The target is DNA replication protein gp18 from Enterobacteriaceae.

Target sequence: MRNLTPRQKGTNPRARQTNPRSTVPAFDRERFKETWNCKAKRLGMPTIRSITTSTENGIKRLWSSYLKQCKELGKEPRDIDSILNGYIEHGYQPTQWALGGNPEGKVYGIDTALTQKKIDEILGAGS

Starting nanobody, numbered sequentially along the chain: QVQLVESGGGLVQAGDSLRVSCAGSGFNFQFRAFGWFRQAPGKEREFVASISSDGSTTYADSVRGRFTISRDNAESMMYLQMNSLKPEDTAVYYCAAAIPFLHELTEPDDFDYWGQGTQVTVSS

All structures here are computed, so every effect on binding is a prediction, not a measurement.

Should we worry that the binder change F101Y might wreck binding?

Prediction: No, it should enhance it, and the change is kept. In CDR3, F101 lies against the target's I83, G86, Y87, H90, G91 and L123. Tyrosine keeps I83 but otherwise shifts to the target's R78 and S82, perhaps because its hydroxyl prefers more polar surroundings. The binder's Q30 and P100 also gain contacts, while L102 loses one.

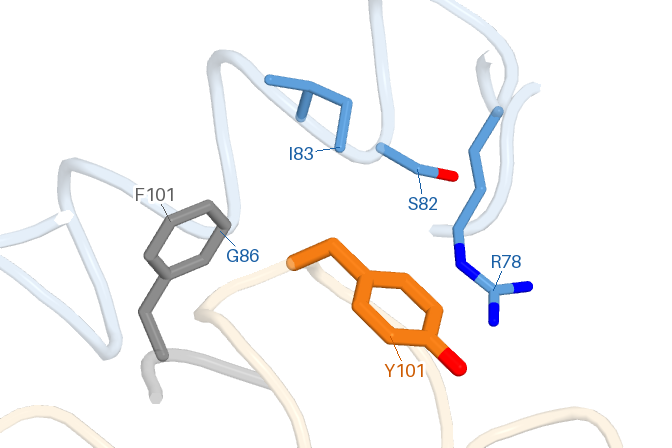
F101Y near target R78, S82 and I83, with the old side chain gray, the new one orange and target residues blue. In every panel, a dashed line is a polar contact in that particular model; only those that persist from model to model count as bonds in the text.

Would F111D+Y113G strengthen the binder's grip?

Prediction: No, it weakens it greatly. In CDR3, F111 grazes the target's K75 and Y113 rests on its L73. With both rings gone, the binder has no reliable modelled placement. Losing nonpolar surface may be responsible, but neither change can be blamed alone.

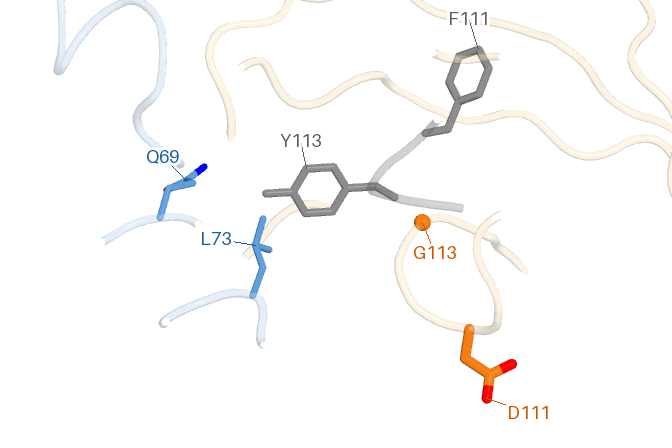
F111D+Y113G overlaid on the earlier pose, beside target Q69 and L73.

What is the verdict on R32K+S53T?

Prediction: Beneficial, and both are carried forward. In CDR1, K32 keeps arginine's hydrogen bonds to the target backbone at I122 and G124 but drops the one at L123. In CDR2, T53 bonds to the backbone of target H90, as serine does. These contacts do not explain the gain.

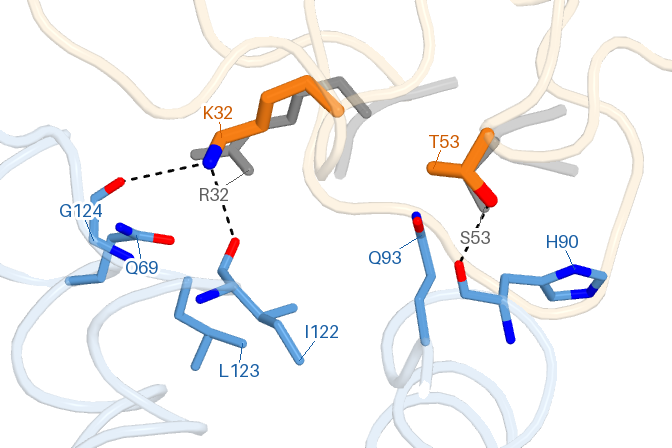
R32K+S53T with target H90, I122, L123 and G124.

Is L102F+Y113D harmful or helpful?

Prediction: Very harmful, apparently. The binder's L102 rests on target N85, whereas the bulkier phenylalanine only brushes target H90. Aspartate at 113 gives up the ring's contact with target L73, and the binder's K32 loses a backbone bond. Poorer packing at either CDR3 site could account for the drop.

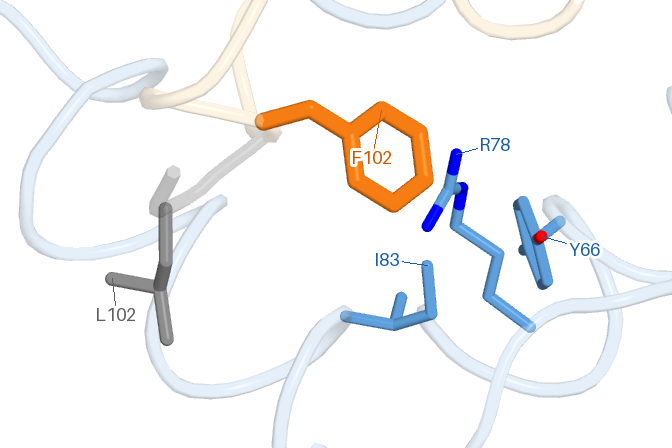
L102F near target Y66, R78 and I83.

Is there reason to fear that P100V hurts binding?

Prediction: Yes, binding is expected to worsen. Proline in CDR3 sits against target H90, while valine reaches target G86, Y87 and L123. The neighbouring binder residue Y101 leaves target R78 and I83, suggesting that the loop rearranges unfavorably without proline's rigid ring.

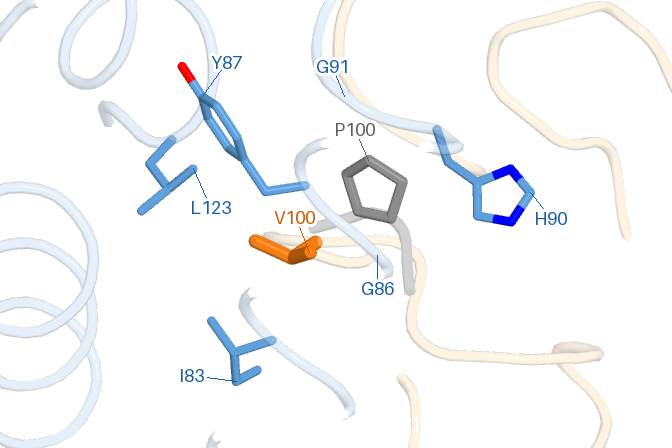
P100V among target G86, Y87, H90 and L123.

Would I99L+Y101F tighten the hold on the target?

Prediction: Yes, it strengthens binding, and this becomes the best design so far. Leucine at 99 keeps target L123 and trades Q69 for Y66. The restored F101 nestles among target I83, G86, Y87, G91, I122 and L123, a largely nonpolar patch suited to a plain ring. Since tyrosine wins in the first trial, the preference at 101 may depend on its neighbours, or leucine may supply the gain.

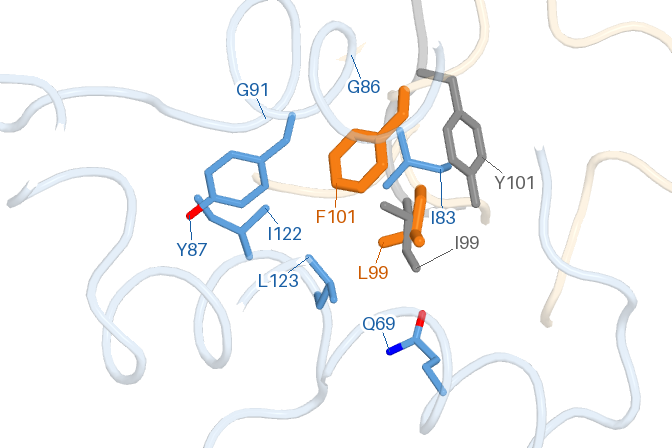
I99L+Y101F with target Q69, I83, Y87, I122 and L123.

How should we judge N28I?

Prediction: Neutral, so N28 stays. This CDR1 asparagine hydrogen-bonds to the backbone of target E121, and isoleucine leans against the same residue instead. The packing seems to make up for the lost bond.

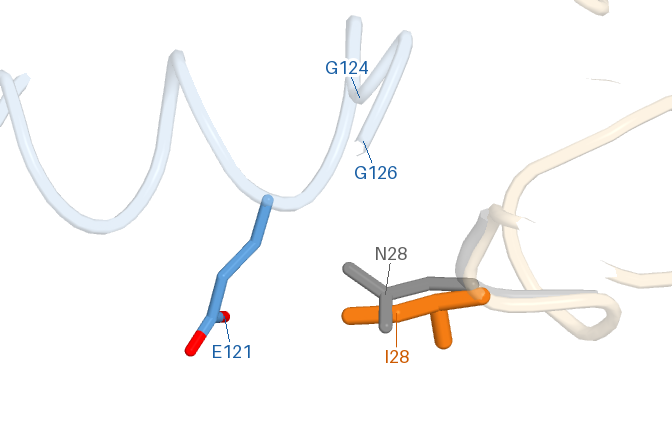
N28I beside target E121, G124 and G126.

Does P100A help or harm?

Prediction: It appears to harm binding severely. Alanine barely reaches target H90, against which proline fits closely. Its lone methyl offers less surface and leaves the backbone freer, and both effects plausibly matter.

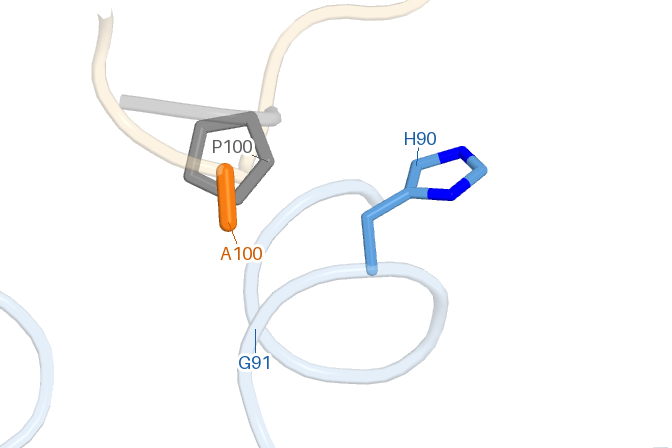
P100A beside target H90 and G91.

Should we be concerned about G26F+T53Y?

Prediction: Yes, binding is expected to worsen sharply. Position 26 in CDR1 makes no lasting target contact either way. Y53 keeps the backbone bond to target H90 and adds packing against H90 and Q93, but the binder's Q30, F31 and P100 lose their contacts with that pair. The large ring may displace more than it contributes, though G26F could share the blame.

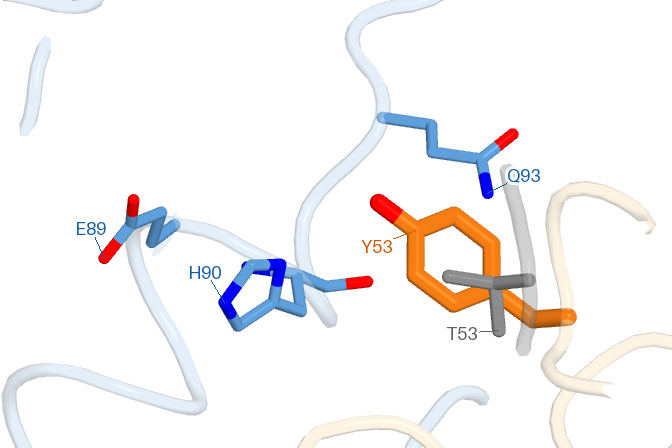
T53Y near target E89, H90 and Q93.

Would F31L give a firmer grip?

Prediction: No, a much weaker one. In CDR1, F31 spans target Q93, E121 and I122, while leucine misses Q93. The binder also loses Q30's bond to target Q93 and D112's salt bridge to target K75. A broad ring seems necessary to cover this surface.

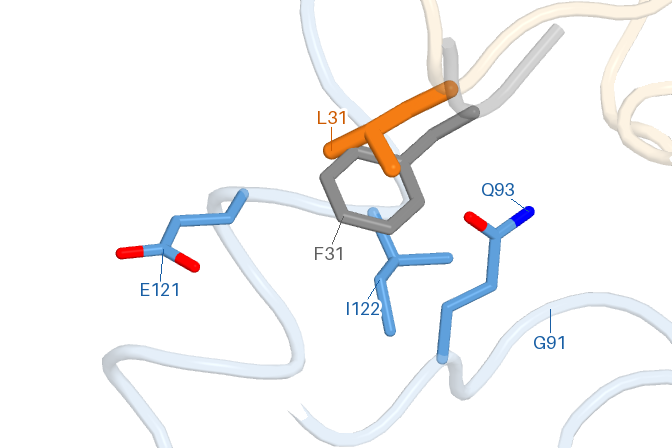
F31L with target Q93, E121 and I122.

What is the verdict on L102Q+D110E?

Prediction: Neutral, and neither is adopted. In CDR3, D110 forms a salt bridge with target R78, which glutamate abandons for a faint contact with target K75. Glutamine at 102 replaces leucine's packing against R78 with a hydrogen bond, possibly offsetting that loss.

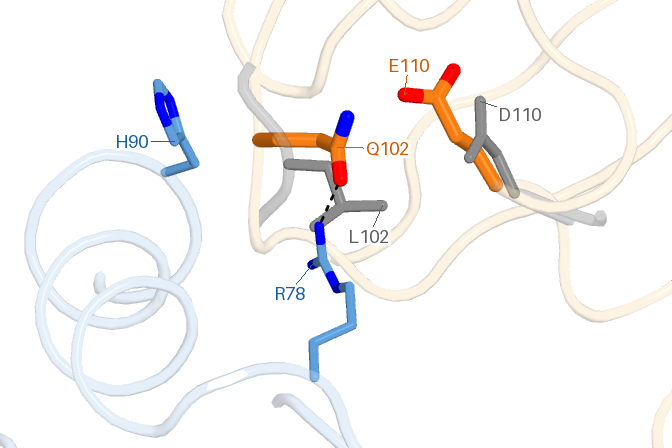
L102Q+D110E with target R78 and H90.

Is N28D+Y113K helpful or harmful?

Prediction: Strongly harmful, it seems. Neither newly charged side chain holds on to the target, so the bond to its E121 backbone and the packing against its L73 vanish, along with the salt bridge from binder D112. Aspartate lacks asparagine's hydrogen-bond donor, and lysine lacks tyrosine's flat face. Either could matter.

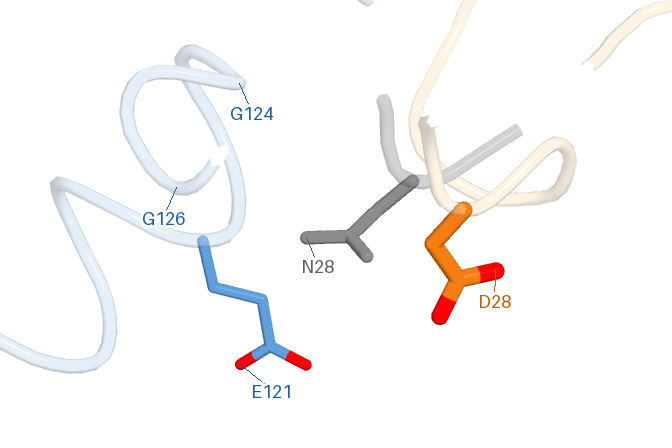
N28D beside target E121, G124 and G126.

Might P100Y spoil binding?

Prediction: Yes, binding should be far worse. Tyrosine lies against target Y66 instead of H90, and the binder's K32 loses a bond to the target backbone, which in the best design so far is at L123. Small, branched and aromatic replacements all fall short, suggesting that proline's shape is what counts.

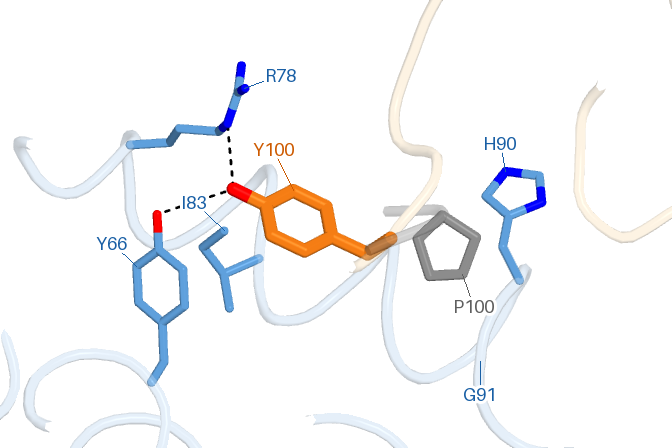
P100Y among target Y66, R78, I83 and H90.

Would K32T+D110T make the binder hold more tightly?

Prediction: No, it loosens the hold considerably. Threonine at 32 loses lysine's bond to the backbone of target L123, probably because it is too short. At 110, uncharged threonine cannot form the salt bridge and only skims target K75 and R78. The two losses cannot be weighed separately here.

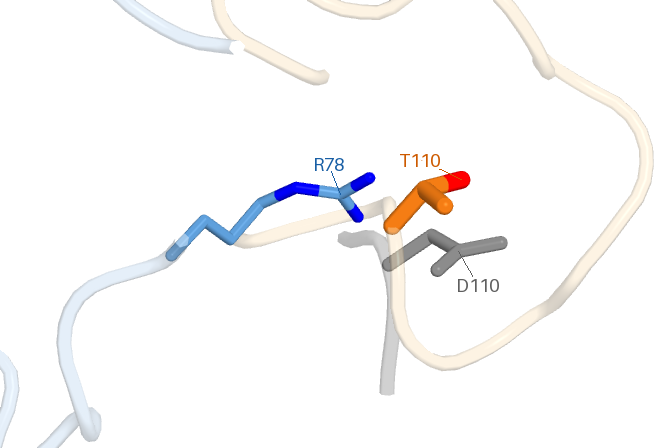
D110T beside target R78.

Where does D110E alone come out?

Prediction: Detrimental. Glutamate keeps the charge but is one carbon longer, and the salt bridge to target R78 fades to a glancing contact. Geometry apparently matters as well as charge. This also supports the idea that L102Q compensates when the two are paired.

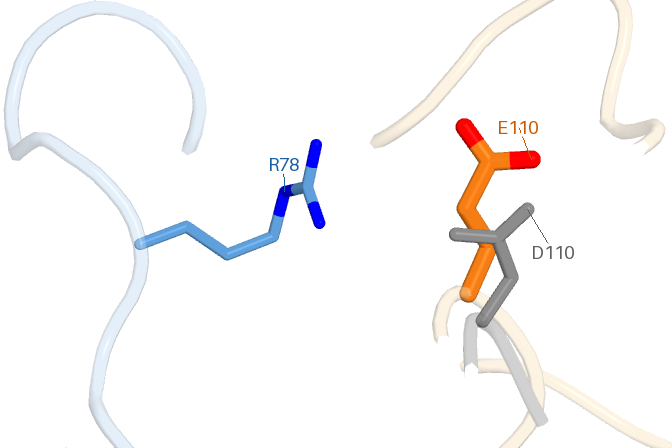
D110E beside target R78.

Is L99Y a help or a hindrance?

Prediction: A hindrance, apparently. Tyrosine keeps target L123, meets I83 and Y87, and hydrogen-bonds to the I83 backbone. However, it leaves target Y66, and the binder's F101 loses target I122. The larger ring may intrude on the patch that F101 occupies.

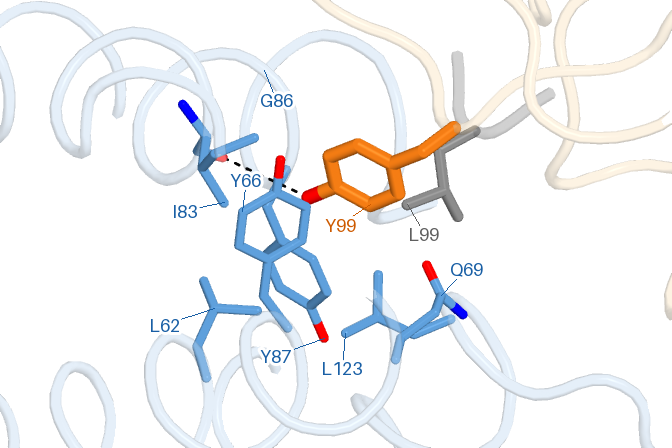
L99Y among target Y66, I83, Y87 and L123.

Should we worry that F31Y might damage binding?

Prediction: No, it should improve it, and the change is kept. Tyrosine covers target Q93, E121 and I122 just as phenylalanine does. Its hydroxyl may suit the polar glutamine and glutamate, but no new hydrogen bond appears to explain the gain.

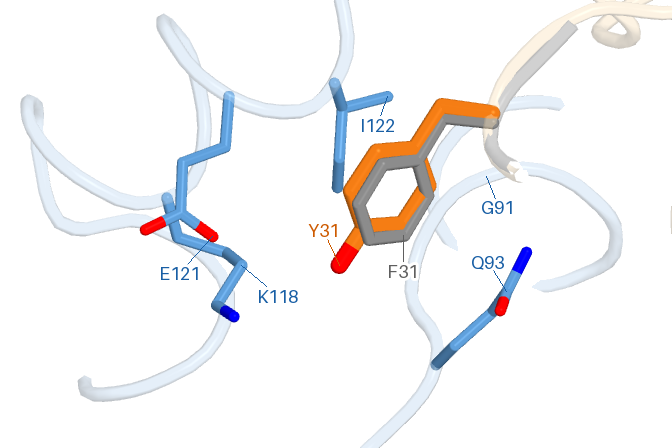
F31Y with target Q93, K118, E121 and I122.

Would F27N+D110Y strengthen the grip?

Prediction: No, it weakens it greatly. In CDR1, F27 lightly touches target G124 and A125, whereas asparagine makes no stable contact, and the binder's N28 loses its bond to target E121. Y110 lies against target R78 but cannot pair with its charge. The lost salt bridge, a disturbed CDR1 or both may be responsible.

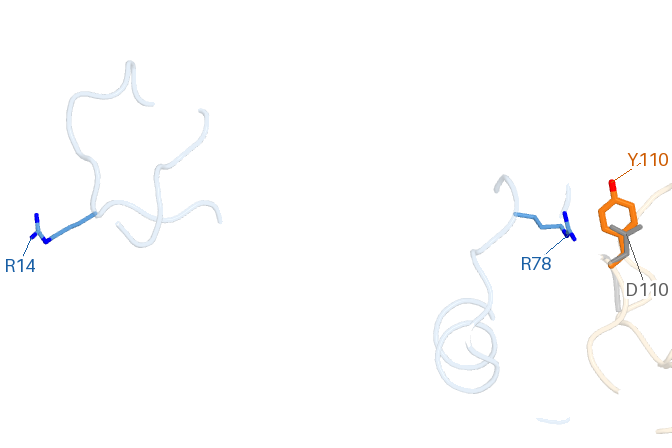
D110Y near target R14 and R78.

The best design overall carries F31Y+R32K+S53T+I99L, with position 101 back at phenylalanine. It is predicted to bind far better than the starting nanobody, and its interface is modelled with confidence.

Final sequence: QVQLVESGGGLVQAGDSLRVSCAGSGFNFQYKAFGWFRQAPGKEREFVASISTDGSTTYADSVRGRFTISRDNAESMMYLQMNSLKPEDTAVYYCAAALPFLHELTEPDDFDYWGQGTQVTVSS

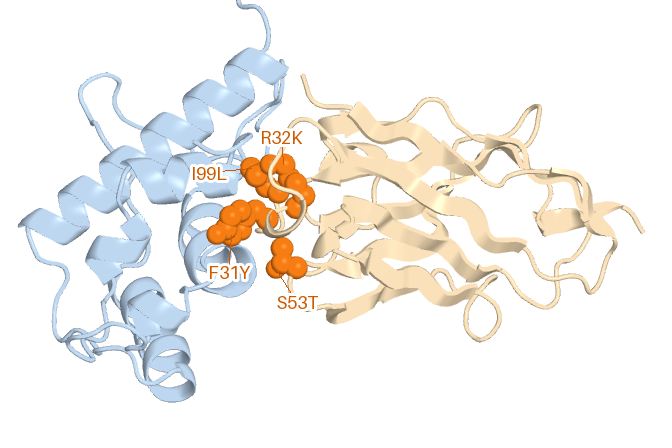
The final complex, with the target pale blue, the binder pale orange and side chains that differ from the start as orange spheres.

Against this target, the predictions favor a nonpolar CDR3 core: leucine at 99 against target Y66 and L123, proline at 100 against target H90, and an aromatic ring at 101, with phenylalanine filling the patch around target I83, Y87 and I122. Beside it, they favor aspartates at 110 and 112, paired with target R78 and K75. Tyrosine at 113, on target L73, looks worth keeping, although it is only ever replaced alongside another change.

In the other loops, the predictions favor a ring at 31, preferably tyrosine, and lysine at 32 together with threonine at 53, both bonding to the target backbone. Position 28 accepts asparagine or isoleucine. They argue against replacing P100, shrinking 31 to leucine, enlarging 99 to tyrosine, or lengthening or neutralizing D110. A new contact often fails to pay when neighbouring residues lose theirs.